# Nanobody design against the universal stress protein of a Peptococcaceae bacterium

Target sequence: MFHKILVATDGSENALRAARFALELWRLQPEAKVALIHVYSVTPYTSVPPEAPFLPSLEKFIEEKSRQILDNTAKILQEAGVKVETITAEGEPGRVICDYAKKHGYDHIVIGARGSGLAELLFGSVAEKVVHLASCPVAVVK

Starting nanobody, numbered sequentially rather than by an antibody scheme: DVQLVESGGGLVQPGGSLRLSCAASESSFPFQSMAWYRQGPGEQRELVAVIRTNGITNYADSVKGRFTISRDNAKNMVYLLMSNLRPEDTAVYYCNRGGRDPWGQGTQVTVSS

The predicted pose of the binder on its target:
Amino acid sequence: MFHKILVATDGSENALRAARFALELWRLQPEAKVALIHVYSVTPYTSVPPEAPFLPSLEKFIEEKSRQILDNTAKILQEAGVKVETITAEGEPGRVICDYAKKHGYDHIVIGARGSGLAELLFGSVAEKVVHLASCPVAVVK
Amino acid sequence: DVQLVESGGGLVQPGGSLRLSCAASESSFPFQSMAWYRQGPGEQRELVAVIRTNGITNYADSVKGRFTISRDNAKNMVYLLMSNLRPEDTAVYYCNRGGRDPWGQGTQVTVSS
Repeated sequence: MFHKILVATDGSENALRAARFALELWRLQPEAKVALIHVYSVTPYTSVPPEAPFLPSLEKFIEEKSRQILDNTAKILQEAGVKVETITAEGEPGRVICDYAKKHGYDHIVIGARGSGLAELLFGSVAEKVVHLASCPVAVVK
Repeated sequence: DVQLVESGGGLVQPGGSLRLSCAASESSFPFQSMAWYRQGPGEQRELVAVIRTNGITNYADSVKGRFTISRDNAKNMVYLLMSNLRPEDTAVYYCNRGGRDPWGQGTQVTVSS
């Protein structure tokens, strides 16, 4: 039984399909809590010498882009009446999704099989890592 | 609902110190970069300091070496230790994440002789 569902999104078509799958899960149990998470990374800047460059315009751009991704994905759930929580998080997506789910007691992760990458892979790198690291059931949606 | 409550501001003389605190109600706090912004009289709000989830910090040149940002993820708190304060540091100080609404009320810091 699923009571608390975490949906990962990068705004891709696969992520939108993952959100639609989560909507179907919610319809089976409308008391379930549904949240969307988008993970962004500034890792290239934080892995250089002791202090990364100070880039105020980058911070604003990342926040605006992340909000756009979350809003677009959330529409699918919100238009159907789901009260969805939206979360931005920083870091490596696969690790952060799993850590967030564990820390906040999510009992189901829903993620697209592939992201917005160019290759037609069986699994994207984020989905593969989530399946590997998760401490709860994962639905990978094609 | 996200609530951000800033405190610790006040009136100080040049060269003085203050420690600002920010209480965040959002459960995602440990997974987000946090920042301090400030808005001086008649100015736009500007980014002052950032602390990443991995503890790495960045500072505007105008405050580097004088301000220290820190966080306590267990308490959902962000701090700004301000030392060697100057009149140009006079502003309302806000904590936030990436410039995202909503903003708190801020805390006034006034540095004058």

All structures and outcomes here were predicted by computation, and none was measured.

## CDR2 and CDR1 around target Glu90 and Lys103

R52W, in CDR2, was strongly disfavored by the calculation relative to the starting design. Binder Arg52 had lain against target Val42 and formed salt bridges with Glu59 and Glu90. With tryptophan, no reliable complex was predicted, probably because a bulky neutral ring cannot satisfy those carboxylates.

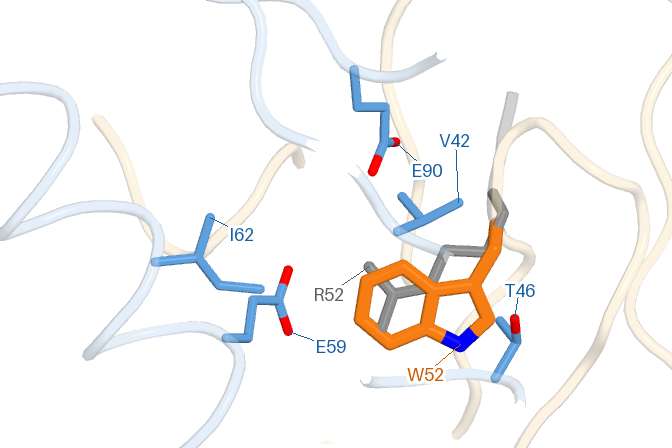
R52W near target Val42, Glu59 and Glu90, with the old side chain gray, the new one orange and target residues blue. Here and below, any dashes link polar atoms that lie close in one sampled model; the text follows the consensus of the predictions, so the two can differ.

The calculation disfavored T53R, at the next position. Binder Thr53 had hydrogen-bonded to target Glu90 through both backbone and side chain. Arginine kept the backbone bond and reached the glutamate's main chain, but binder Arg52 lost its salt bridge to Glu90, a plausible source of the penalty.

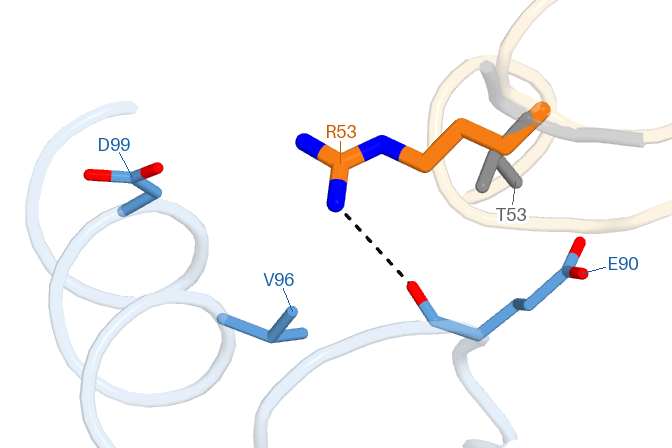
T53R with target Glu90, Val96 and Asp99.

P30E, in CDR1, was favored and became the current lead. Proline had only grazed target Lys103, whereas glutamate rested against it and formed a salt bridge. Pairing with this helical lysine likely outweighed the losses elsewhere, which included a hydrogen bond from binder Arg100 to target Thr88.

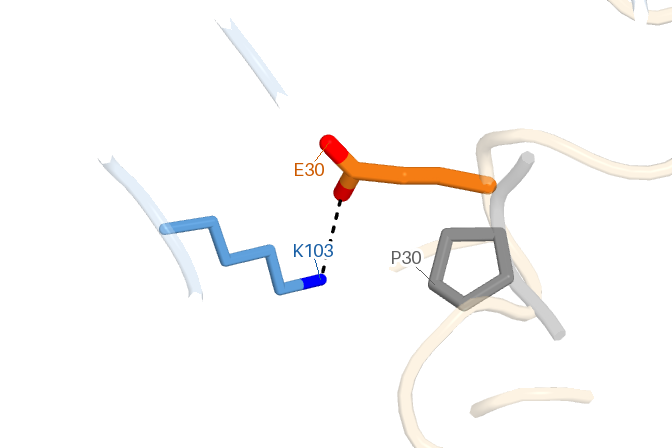
P30E beside target Lys103.

## The target's Ala52–Phe54 loop and neighboring contacts

I56R/N58Q, both in CDR2, was neither favored nor disfavored against the current lead and was not kept. Unlike isoleucine, which had no stable partner, Arg56 hydrogen-bonded to the backbone of target Thr46. Binder Gln58 stayed against target Phe54 but lost asparagine's bond to the Ala52 backbone, so gain and loss may have cancelled.

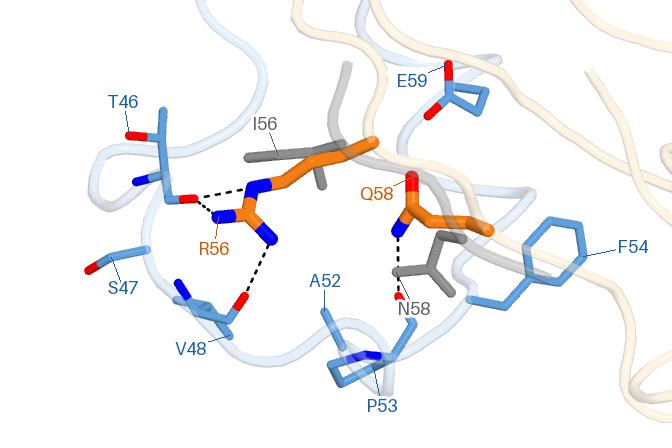
I56R/N58Q with target Thr46, Ala52 and Phe54.

On its own, N58Y was disfavored. Tyrosine lay against target Pro53 and Phe54 but gave up the Ala52 hydrogen bond, while binder Leu47, in the framework, parted from target Pro56 and Glu59. The ring's extra surface apparently did not repay these losses.

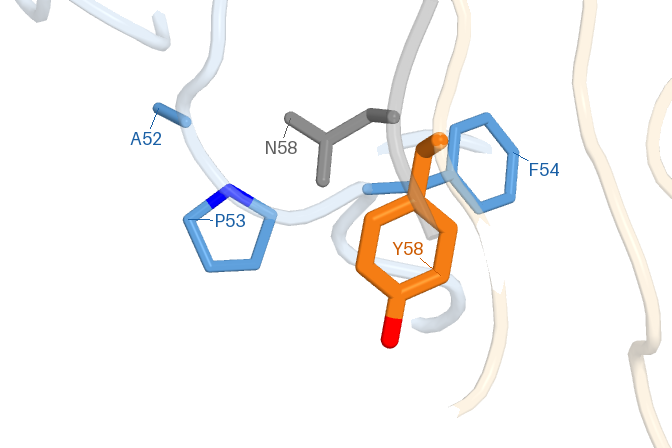
N58Y with target Ala52, Pro53 and Phe54.

S28P/N58Y came out strongly disfavored. In CDR1, serine had scarcely reached target Tyr100, while proline contacted both Tyr100 and Ile87. However, binder Tyr58 again lacked the bond to target Ala52, and binder Thr53 lost its backbone bond to target Glu90. Since N58Y alone cost less, the rigid proline probably added to the penalty.

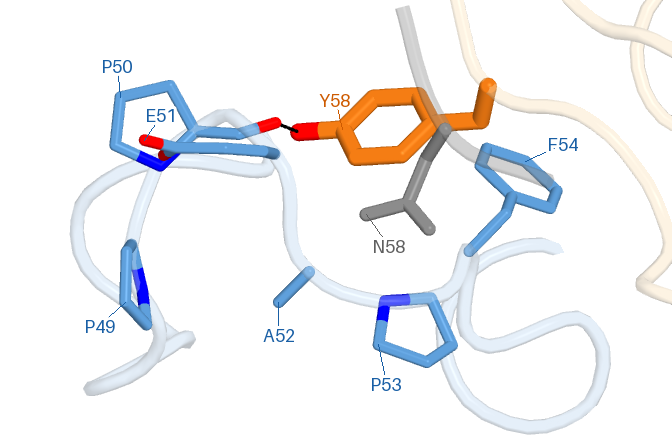
N58Y, from S28P/N58Y, with the target loop from Pro49 to Phe54.

The calculation strongly disfavored the CDR2 pair N54S/N58K. Serine lost the contact that binder Asn54 had made with target Tyr45. Lysine kept asparagine's contacts with target Ala52 and Phe54 and added a hydrogen bond to the Pro49 backbone. The cost may have arisen on the target strand, where Thr88 lost its bond to binder Gln32 and Glu90 its bond to the backbone of binder Thr53.

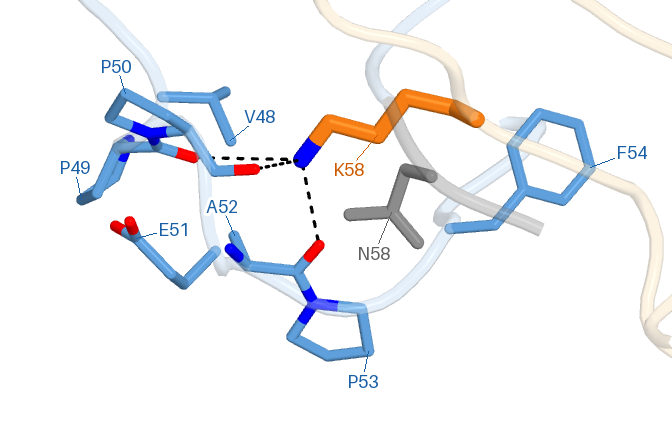
N58K with target Pro49, Ala52 and Phe54.

F31K/N58K was strongly disfavored, and the nanobody could not be placed with confidence. Binder Phe31, in CDR1, had rested on Val96, Asp99 and Tyr100 of a target helix while pairing its backbone with that of target Glu90. Lysine is probably a poor substitute for that ring, although its effect was not separated from that of N58K.

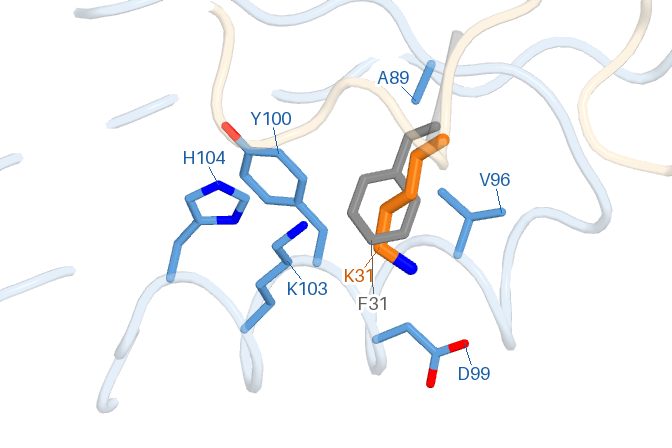
F31K laid onto the earlier design's pose, with target Val96, Asp99 and Tyr100.

## Target Glu59, Glu63 and the Thr88–Glu90 strand

Q32T/R100I, spanning CDR1 and CDR3, was disfavored. Glutamine had hydrogen-bonded to the backbone of target Thr88, but the shorter threonine only skimmed that strand. Isoleucine still touched target Glu63 without arginine's salt bridge. New hydrogen bonds elsewhere seemingly could not make up for these polar losses.

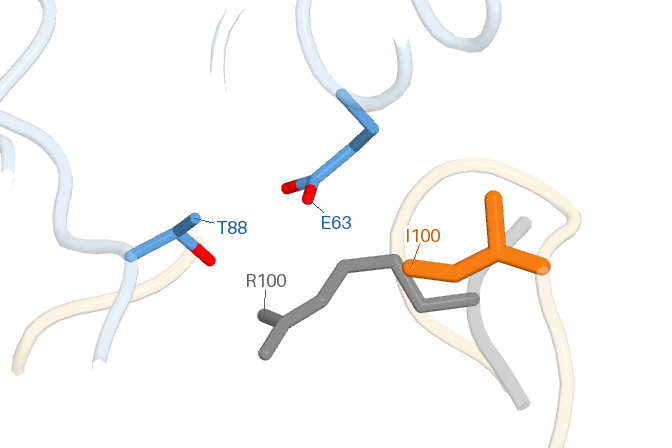
R100I with target Glu63 and Thr88.

At the base of CDR2, V50G was disfavored by the calculation. Neither valine nor glycine made much contact with target Phe54, so direct contacts explain little. The binder shifted, and its Thr53 lost the backbone bond to target Glu90, suggesting that valine helps hold the binding surface in shape.

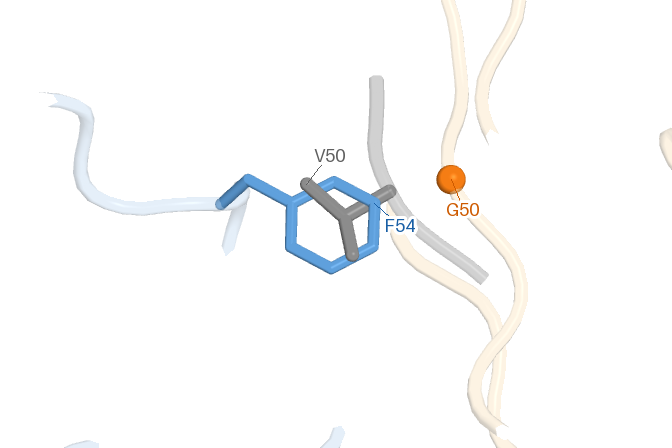
V50G beside target Phe54.

The calculation disfavored E30Q/R52K. Glutamine reduced the salt bridge with target Lys103 to a hydrogen bond. Lysine preserved arginine's bridges to target Glu59 and Glu90, though binder Ser33 lost its bond to Glu90. A cost from neutralizing binder position 30 would fit the P30E result, but either mutation could have contributed.

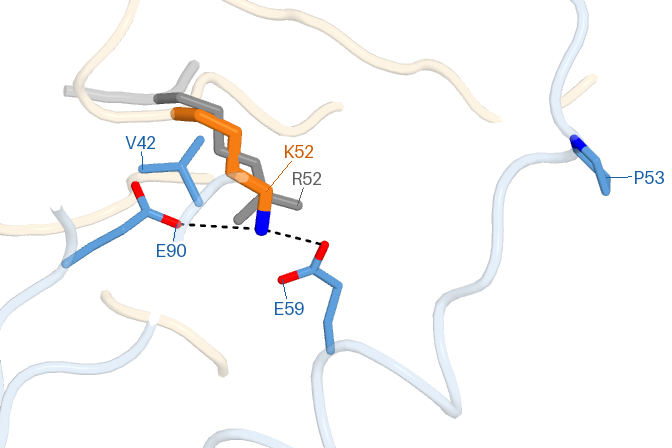
R52K with target Val42, Glu59 and Glu90.

N58Q/G98V proved disfavored. Glutamine moved the hydrogen bond from the backbone of target Ala52 to that of Pro53. In CDR3, valine pressed on target Glu59, which glycine had hardly reached. Binder Thr53 also lost its hydrogen bonding to target Glu90, which may have mattered more than either local change.

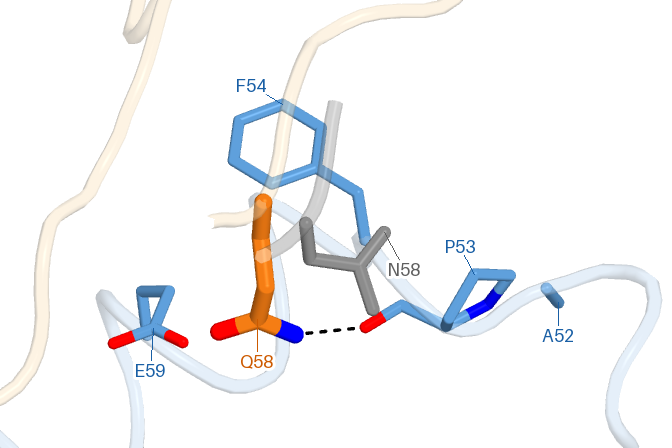
N58Q, from N58Q/G98V, with target Ala52, Pro53 and Phe54.

F31L/S33M, within CDR1, was strongly disfavored and gave no trustworthy pose. It removed both the aromatic ring lying on the target helix and the serine hydroxyl bonded to target Glu90. Leucine may cover the helix poorly, or methionine may crowd the strand.

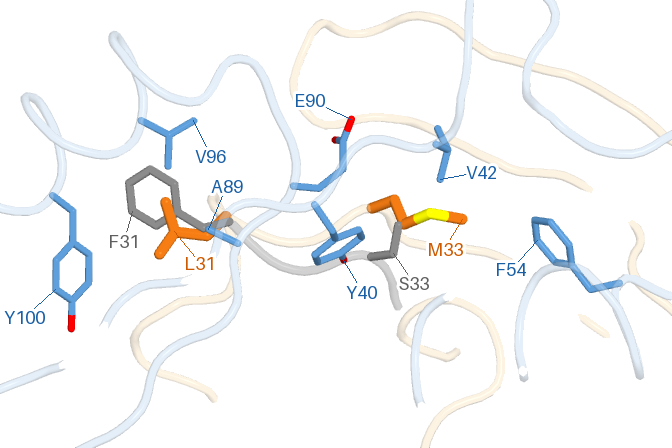
F31L/S33M with target Glu90, Val96 and Tyr100.

The calculation strongly disfavored S33D/N58H, finding no dependable binding mode. Aspartate put a negative charge where serine had bonded to target Glu90, making repulsion a likely cause. Histidine replaced the asparagine that had engaged target Ala52 and Phe54, and its share is unknown.

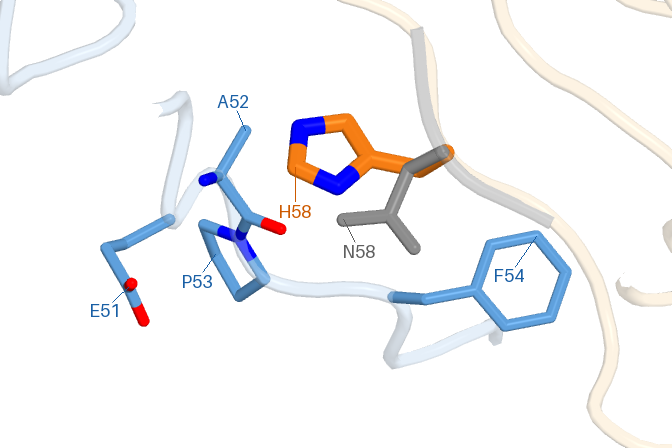
N58H laid onto the earlier design's pose, with target Ala52, Pro53 and Phe54.

## CDR1 and CDR3 between the target's strands and helices

Q32N/G99F was favored and joined P30E in the current lead. Asparagine kept glutamine's bond to the backbone of target Thr88 and added bonds to the Tyr40 and Thr88 side chains. In CDR3, where glycine had made no lasting contact, phenylalanine settled on target Pro56 and Lys60. Binder Arg97 also gained a bond to target Thr88. The benefit could reflect the richer polar network, the new nonpolar packing or both.

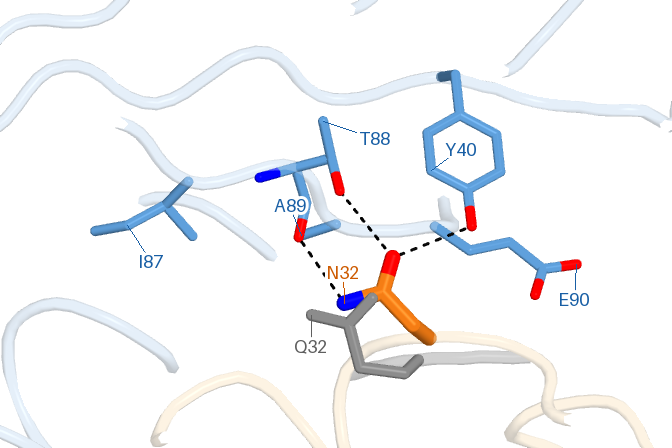
Q32N with target Tyr40 and Thr88.

Against this new lead, the calculation favored S33P/N58Q, and both mutations were carried forward. Proline traded serine's hydrogen bonds to target Glu90 for packing, while binder Thr53 regained backbone and side-chain bonds to that glutamate. Glutamine leaned on target Ala52 and bonded to the Pro53 backbone, replacing asparagine's Ala52 bond and Phe54 contact. Proline may have steadied CDR1, but neither mutation was tested alone.

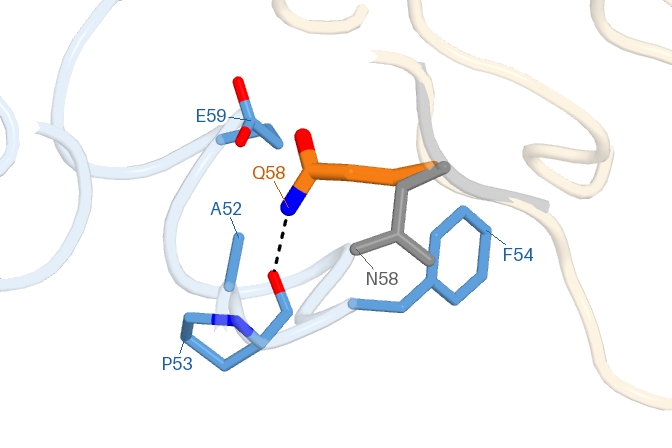
N58Q, from S33P/N58Q, with target Ala52, Pro53 and Phe54.

S28G/F99Y was strongly disfavored. Serine had brushed target Ile87, Thr88 and Tyr100, whereas glycine only brushed His104. Tyrosine kept phenylalanine's contact with target Lys60 but not Pro56. Hydrogen bonds from binder Ser27 to target His104 and from binder Asn32 to target Tyr40 also disappeared. A looser CDR1 or a poorly accommodated hydroxyl could be responsible.

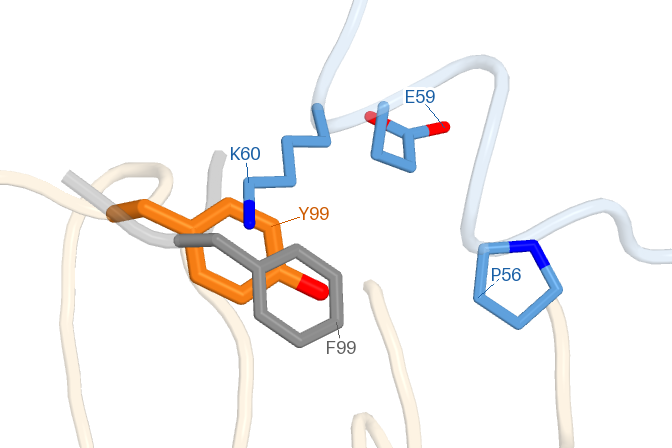
F99Y with target Pro56, Glu59 and Lys60.

## The whole interface

The best design carried P30E/Q32N/S33P/N58Q/G99F. It was strongly favored over the start, and its interface was predicted with confidence.

Final sequence: DVQLVESGGGLVQPGGSLRLSCAASESSFEFNPMAWYRQGPGEQRELVAVIRTNGITQYADSVKGRFTISRDNAKNMVYLLMSNLRPEDTAVYYCNRGFRDPWGQGTQVTVSS

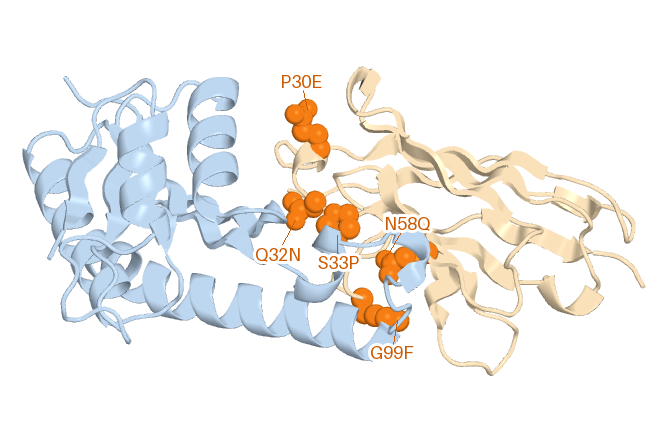
The final complex, with the target pale blue, the binder pale orange and side chains that differ from the start as orange spheres.

The predictions favored a binder built around target Glu90. This residue took a salt bridge from binder Arg52, hydrogen bonds from Thr53 and the Phe31 backbone, and packing from Pro33. Complementary charges surrounded it: binder Arg52 also met target Glu59, binder Arg97 met target Glu63, and an acidic side chain at binder position 30 met target Lys103.

The favored design laid phenylalanines on the target's helices, with binder Phe31 against Asp99, Tyr100 and Lys103, and binder Phe99 against Pro56 and Lys60. Neutral amides suited binder position 32, facing target Tyr40 and Thr88, and position 58, facing the target loop's backbone. The binder's framework residues Leu47 and Ala60 covered target Phe54.

Single mutations in the binder argued against tryptophan at 52, arginine at 53, tyrosine at 58 and glycine at 50. Paired mutations argued, less certainly, against replacing Phe31, placing aspartate or methionine at 33, or placing proline or glycine at 28. The predictions generally disfavored new contacts at the edge of the interface when they cost binder Thr53 its backbone bond to target Glu90.